Mutating a nanobody against an MmcQ/YjbR family protein

The target, an MmcQ/YjbR family DNA-binding protein from Nakamurella leprariae: MHATAARRATELLDVTRSFPFGPDTEAFKVRERIFLMTGRLTGSPILTMKCDPLQGESLRAELAVITPGHHMNKRHWISVAAGPGVTAELIDELVTDAYLLVVGALPRARRPALPDELARLVRRPGS

The starting nanobody: QVQLVESGGGLAKPGGSLRLSCVATGTTRRIKAMGWYRQAPGKDRELVAEITIFRPIDYADSVKGRFTISRDDAKNAVYLQMSDLKSEDTAVYYCNILLGGDILPDSNGGNYWGQGTRVTVSS

The two are predicted to dock like this:
Amino acid sequence: MHATAARRATELLDVTRSFPFGPDTEAFKVRERIFLMTGRLTGSPILTMKCDPLQGESLRAELAVITPGHHMNKRHWISVAAGPGVTAELIDELVTDAYLLVVGALPRARRPALPDELARLVRRPGS
Amino acid sequence: QVQLVESGGGLAKPGGSLRLSCVATGTTRRIKAMGWYRQAPGKDRELVAEITIFRPIDYADSVKGRFTISRDDAKNAVYLQMSDLKSEDTAVYYCNILLGGDILPDSNGGNYWGQGTRVTVSS
């Protein structure tokens, strides 16, 4: 699950990687803001990423392995453990969403030059 | 296969209300963006309202304060509550949905259009 998340994150524009919390926790950033961390909880792999609060509520109700984000704002972050329902497709979706949430919060001048499909998600209509 | 099920159109009197629904079926992917568009006879299709999970909701000036867009993530559904209807709101209303998951390399971009639902406002 770490390798899946990292692959999707590195397909996204202007993503940087670092180990700000030691060798066992990797952070993925866009414009110096973290959107995804790969780490371990009690020796088991987890992903921690930014999430829309309403989608986070829905995901946690659907999948027991999804919990409020560890060491992060519980409303805007989720943690994902391995388990039933955690597919590569879901990880790809959640990693992309986390990235777009961070990009959408940036000033327009600082946003990556996204492909049109992604740009539509973060720009206002008619701009 | 992804299918959009639109409902809630019909006939209303001026000042009346209707609620449009659009449900994405045939997929486990979640709605990331949606817009309601409308096309009156002899006119171009125009944006009515657009919602994404990533930015504030946007409305056409002609419907601000009268129409409300909302979402239900558990059902992959989006709604348009239309209030204080006017004759100029008469049109075919189209749901447009962008689903997550496959949008990066996909030539379709996860972008889907409904077949339209007719709204008629007349005295």

The site spans helical stretches of the target around Gln55 to Glu62 and Glu93 to Leu101, plus the end of its chain from Arg120 onward. Numbering runs sequentially along each chain, with no antibody scheme. Every structure and binding outcome here is computed, and none is measured. Each variant is made from the best design so far, the incumbent, and compared with it.

Binder Phe54, in CDR2, rests against target Asp97, Leu100, Leu101 and Leu121. True or false: Phe54 to Gln lowers predicted binding.

Result: True, and by a lot. No reliable binding mode emerges. A polar amide is probably a poor substitute for an aromatic ring among leucines.

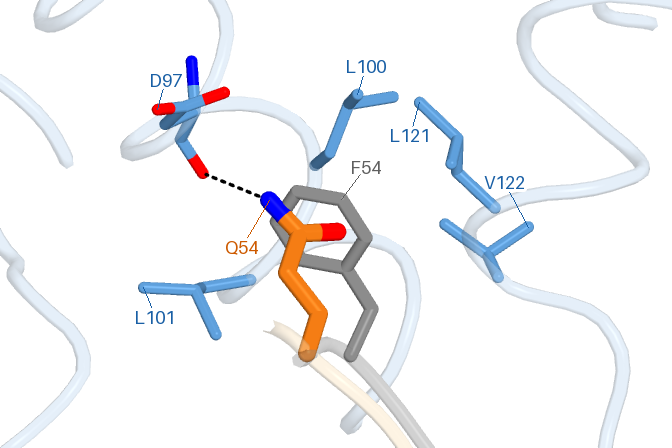
Phe54 to Gln near target Asp97, Leu100, Leu101 and Leu121, with the old side chain gray, the new one orange and target residues blue. Here and below, any dashes link polar atoms that lie close in one sampled model; the text goes by what most predictions agree on, which may be fewer bonds.

Should Phe54 to Ser, at that same leucine patch, bind worse than the incumbent?

Result: Yes, it is predicted to be far worse, again with no dependable placement. Both polar replacements suggest that this patch needs hydrophobic bulk.

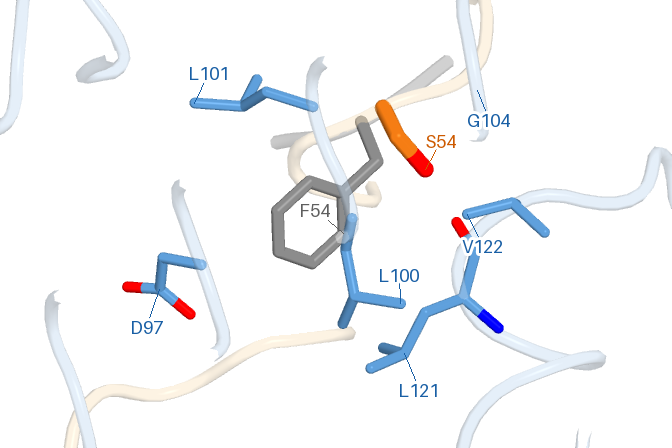
Phe54 to Ser, overlaid on the earlier pose, near target Leu100, Leu101 and Leu121.

Binder Leu104, in CDR3, leans on target Leu118. What is the verdict on Leu104 to Gly?

Result: Neutral in the prediction, so the incumbent stays. Glycine makes no lasting contact and binder Ile103 also leaves Leu118, while binder Leu98 meets target Arg120. The Leu118 contact looks dispensable.

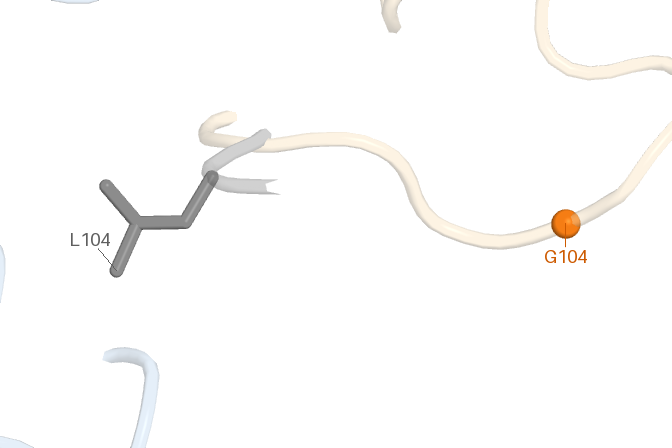
Leu104 to Gly, with the old binder overlaid on the new pose and no target residue close enough to draw.

Binder Arg29, in CDR1, has no persistent contact with the target. How would binding shift with Arg29 to Ser?

Result: It would probably not shift, and the mutation is set aside. Serine makes no lasting contact either.

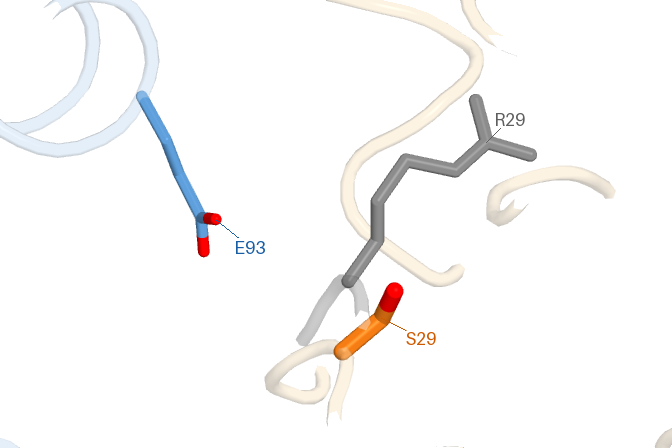
Arg29 to Ser, shown with target Glu93.

Binder Arg30 lies on target Leu59 and forms salt bridges with Glu62 and Glu93. In CDR3, Ile103 touches target Leu118 and Asn111 grazes Arg120. True or false: combining Arg30 to Gln, Ile103 to Leu and Asn111 to Met weakens predicted binding.

Result: True, severely. The complex becomes uncertain. Losing arginine's charge beside the glutamates is a plausible cause, but the three mutations cannot be separated.

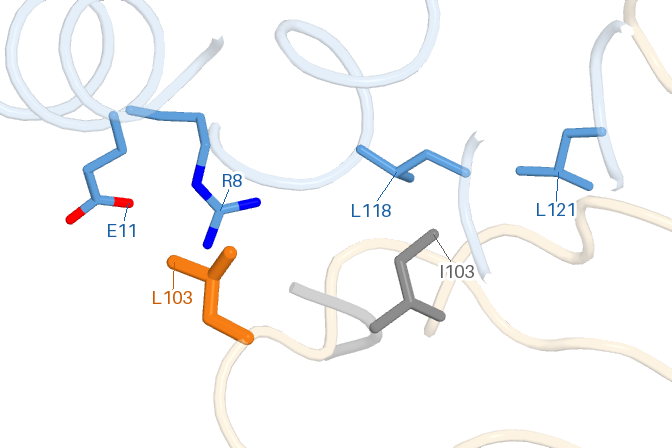
Ile103 to Leu, overlaid on the earlier pose, near target Leu118 and Leu121.

Binder Ile31 hydrogen-bonds through its backbone to target Gln55. Should we expect Ile31 to Lys to bind worse?

Result: Yes, worse in the model, with no trustworthy pose. Lysine could make the same backbone bond, so that contact does not explain the loss. Isoleucine may help shape CDR1.

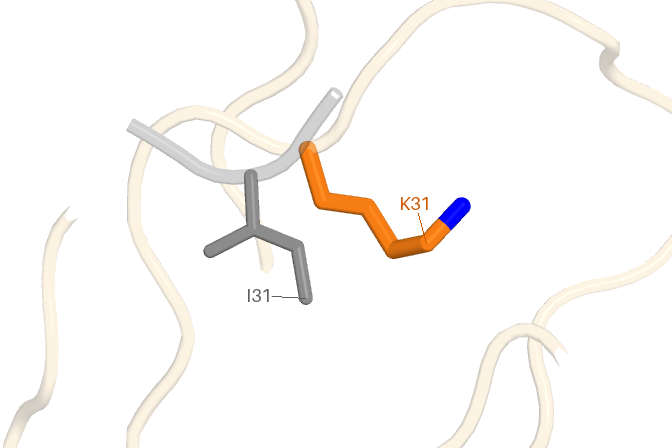
Ile31 to Lys, with no target residue close enough to draw.

In CDR3, Asn108 has no regular partner, Gly109 brushes target Glu117, and Asn111 skims target Arg120. What is the verdict on Asn108 to Ser, Gly109 to Lys and Asn111 to Asp together?

Result: Beneficial, as predicted, and this variant becomes the incumbent. Asp111 forms a salt bridge with Arg120, while Ser108 and Lys109 hold no lasting contact. Binder Leu98 also meets Arg120, and binder Arg30 loses its bridge to target Glu93. The new charge pair may explain the gain, though no variant isolates it.

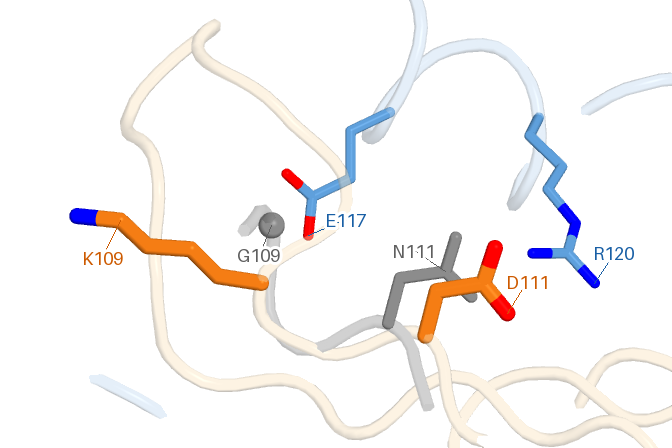
Asn111 to Asp and Gly109 to Lys, with target Glu117 and Arg120.

Binder Ala33, in CDR1, only just reaches target Leu121. How would binding respond to Ala33 to Glu?

Result: It would likely weaken greatly. No convincing complex forms, perhaps because a larger, charged side chain is crowded against the leucine.

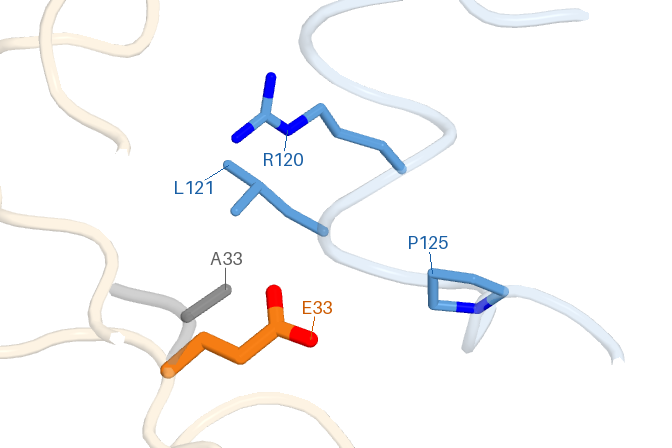
Ala33 to Glu near target Arg120, Leu121 and Pro125.

Binder Lys32 lies against target Glu93 and Asp97, forming salt bridges with both. In CDR2, Glu50 now only grazes target Arg120, and Ile57 brushes Pro125. True or false: Lys32 to His, Glu50 to Gln and Ile57 to Val together reduce predicted binding.

Result: True, sharply, and the placement is unreliable. Histidine is shorter than lysine and mostly uncharged, so it may fail to pair with the acids, although the other mutations could contribute.

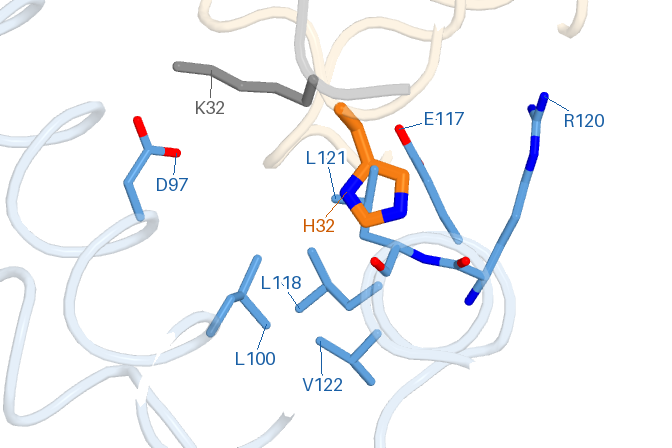
Lys32 to His, overlaid on the earlier pose, with target residues including Asp97, Leu100 and Leu121.

Binder Ile31 bonds to target Gln55 through its backbone, and binder Thr52 lightly touches target Leu121. Binder Asp58 rests on target Pro125 and hydrogen-bonds to the Gly126 backbone. Should a variant with Ile31 to Leu, Thr52 to Lys and Asp58 to Asn bind worse?

Result: Yes, far worse by prediction, with no credible pose. Adding a lysine and removing an acid near the target's arginine-rich end could be unfavorable, but no single mutation can be blamed.

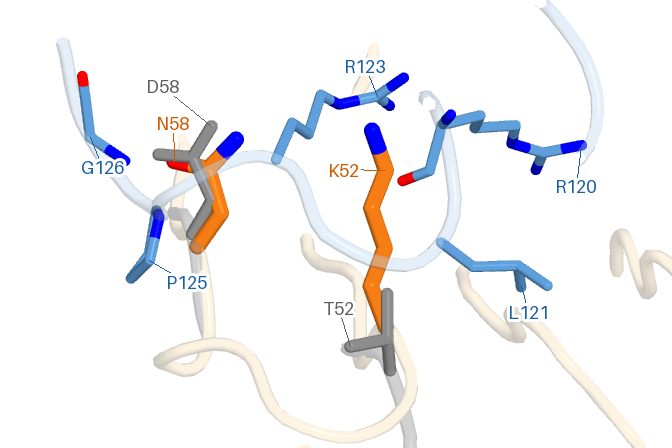
Asp58 to Asn and Thr52 to Lys, overlaid on the earlier pose, near target Arg120, Leu121, Arg123, Pro125 and Gly126.

Binder Arg29 still has no stable partner. What is the verdict on Arg29 to Ser in the present incumbent?

Result: Beneficial in the model, and it is carried forward. Serine has no steady contact itself, but the pose shifts. Binder Arg30 gains a hydrogen bond to target Gln55, meets Ser58, and trades its Glu62 salt bridge for one with Glu93. Binder Lys32 stops packing against Glu93, and framework Arg71 loses its bridge to target Asp52. The mutation was neutral earlier, so its effect seems indirect and dependent on the surrounding sequence.

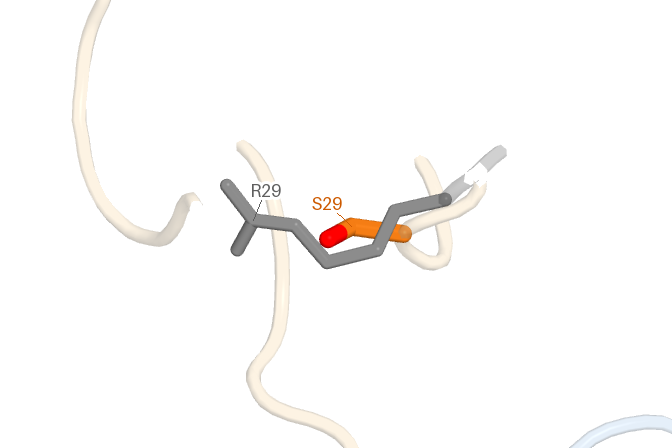
Arg29 to Ser, with the old binder overlaid on the new pose and no target residue close enough to draw.

Binder Lys32 still forms salt bridges with target Glu93 and Asp97. How would binding change with Lys32 to Tyr?

Result: It would likely weaken a great deal, and no clear pose remains. A bulky, neutral ring cannot form those bridges. Like the histidine variant, this suggests a need for positive charge here.

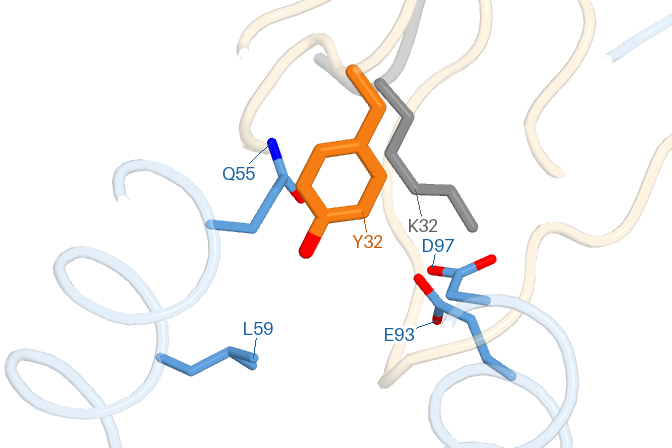
Lys32 to Tyr, overlaid on the earlier pose, near target Gln55, Leu59, Glu93 and Asp97.

Binder Ile103 now nestles against target Glu62 and Leu63. True or false: with Ile103 to Thr, predicted binding falls below the incumbent's.

Result: True, far below. Threonine retains only Leu63. In the binder framework, Tyr37 loses its hydrogen bond to target Arg120, and Leu47 lets go of Pro125 and Gly126. The smaller, more polar side chain probably anchors CDR3 less well.

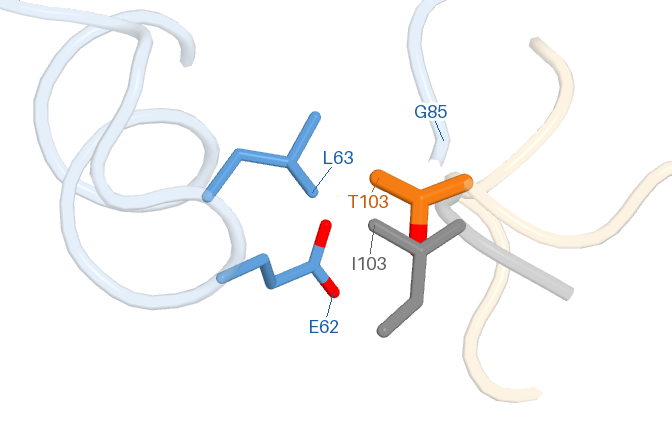
Ile103 to Thr near target Glu62, Leu63 and Gly85.

Binder Arg55, in CDR2, lies along target Val122 and Arg123 and hydrogen-bonds to the latter's backbone. Should Arg55 to Gln bind worse?

Result: Yes, it is expected to bind worse. Glutamine keeps Val122 and bonds to the backbones of Arg123 and Arg124, but no longer packs against Arg123. Binder Leu47 and Asp58 engage Arg123, while Leu47 leaves Pro125 and Gly126 and binder Tyr37 releases Arg120. Arginine's length may hold this segment in a better arrangement.

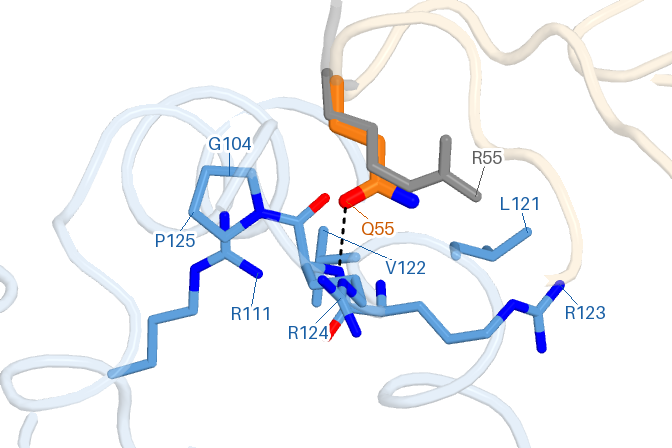
Binder Arg55 to Gln beside target Val122, Arg123, Arg124 and Pro125.

Binder Ile53, in CDR2, sits against target Asp52 and Gln55. What is the verdict on Ile53 to Ser?

Result: Strongly detrimental in the prediction. Serine reaches Asp52 but misses Gln55. Even polar target residues offer surface to pack against, and serine is probably too small to cover it.

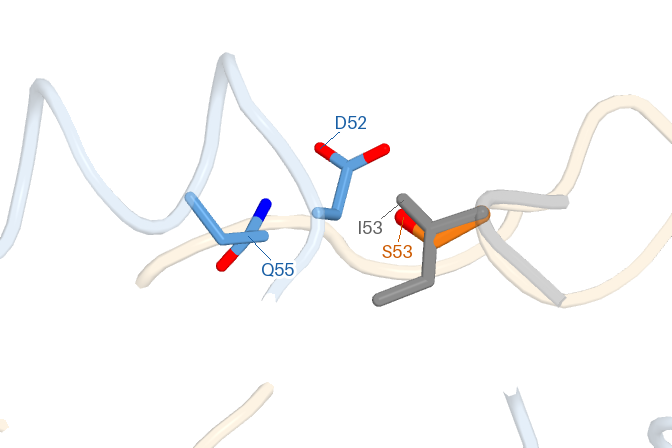
Ile53 to Ser beside target Asp52 and Gln55.

Binder Asp102, in CDR3, lies close to target Glu62, which is also negative. How would binding shift with Asp102 to Gly?

Result: It would probably strengthen, and this variant becomes the incumbent. Glycine only brushes Glu62, and relief of charge repulsion is the likely reason. Binder Arg55 moves from target Val122 to Arg124. The gain comes despite binder Glu50 losing a salt bridge to Arg120 and binder Leu47 losing its backbone bond to Gly126.

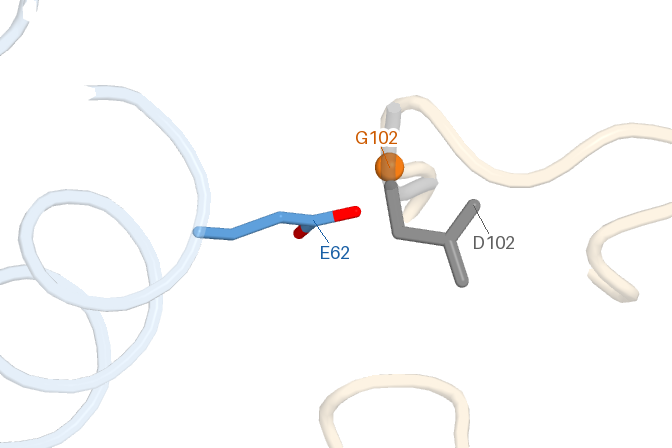
Asp102 to Gly beside target Glu62.

Binder Arg55 now runs along target Arg123 and Arg124, still bonded to the Arg123 backbone. True or false: Arg55 to Pro weakens predicted binding.

Result: True, greatly. Proline touches target Gly104 instead. Binder Lys32 stops packing on Asp97 and binder Leu47 leaves Pro125, although binder Ser29 gains a backbone bond to Ser58 and Glu50 regains Arg120. Proline cannot donate a hydrogen bond and may distort CDR2. As with glutamine, lost reach probably matters.

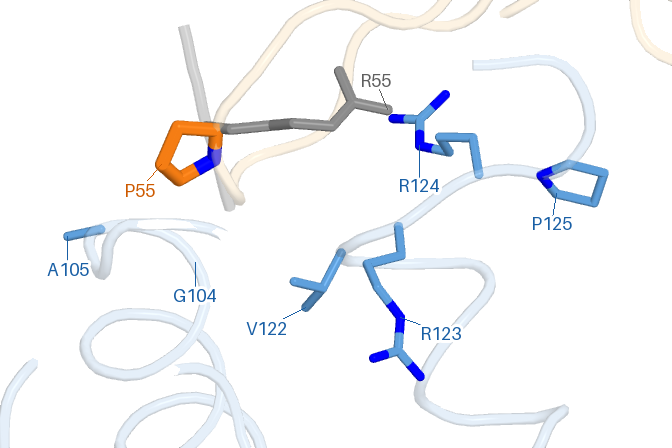
Binder Arg55 to Pro near target Gly104, Val122, Arg123 and Arg124.

The best design overall carries Arg29 to Ser, Asp102 to Gly, Asn108 to Ser, Gly109 to Lys and Asn111 to Asp. It is predicted to bind far better than the start, with a confidently modelled interface.

Its sequence: QVQLVESGGGLAKPGGSLRLSCVATGTTSRIKAMGWYRQAPGKDRELVAEITIFRPIDYADSVKGRFTISRDDAKNAVYLQMSDLKSEDTAVYYCNILLGGGILPDSSKGDYWGQGTRVTVSS

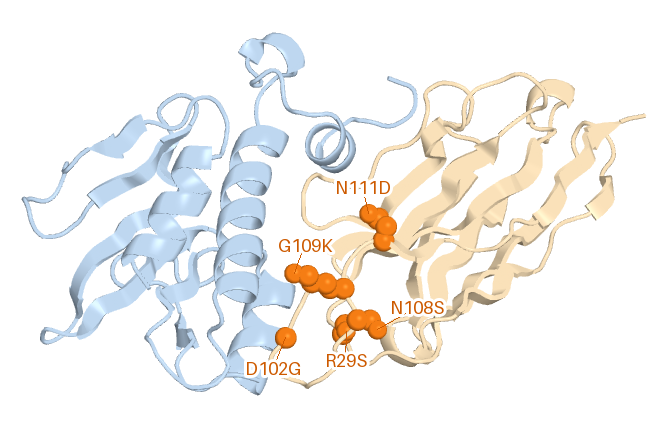
The final complex, with the target pale blue, the binder pale orange and side chains that differ from the start as orange spheres.

So what does this target want? The predictions favor a large hydrophobic side chain at binder position 54, where phenylalanine covers target Leu100, Leu101 and Leu121. They favor isoleucine at binder 53, against target Asp52 and Gln55, and at binder 103, against Glu62 and Leu63. Target Glu93 and Asp97 call for positive charge, supplied by binder Lys32 and probably Arg30. The target's chain end suits a long, hydrogen-bonding arginine at binder 55 and, less certainly, an acid at 111 facing Arg120.

The predictions also favor keeping binder Ile31 and the small Ala33, with serine at 29 in this background. They argue against an acid beside target Glu62, a bulky charge beside Leu121, proline at binder 55, and smaller polar replacements at binder 53, 54 and 103.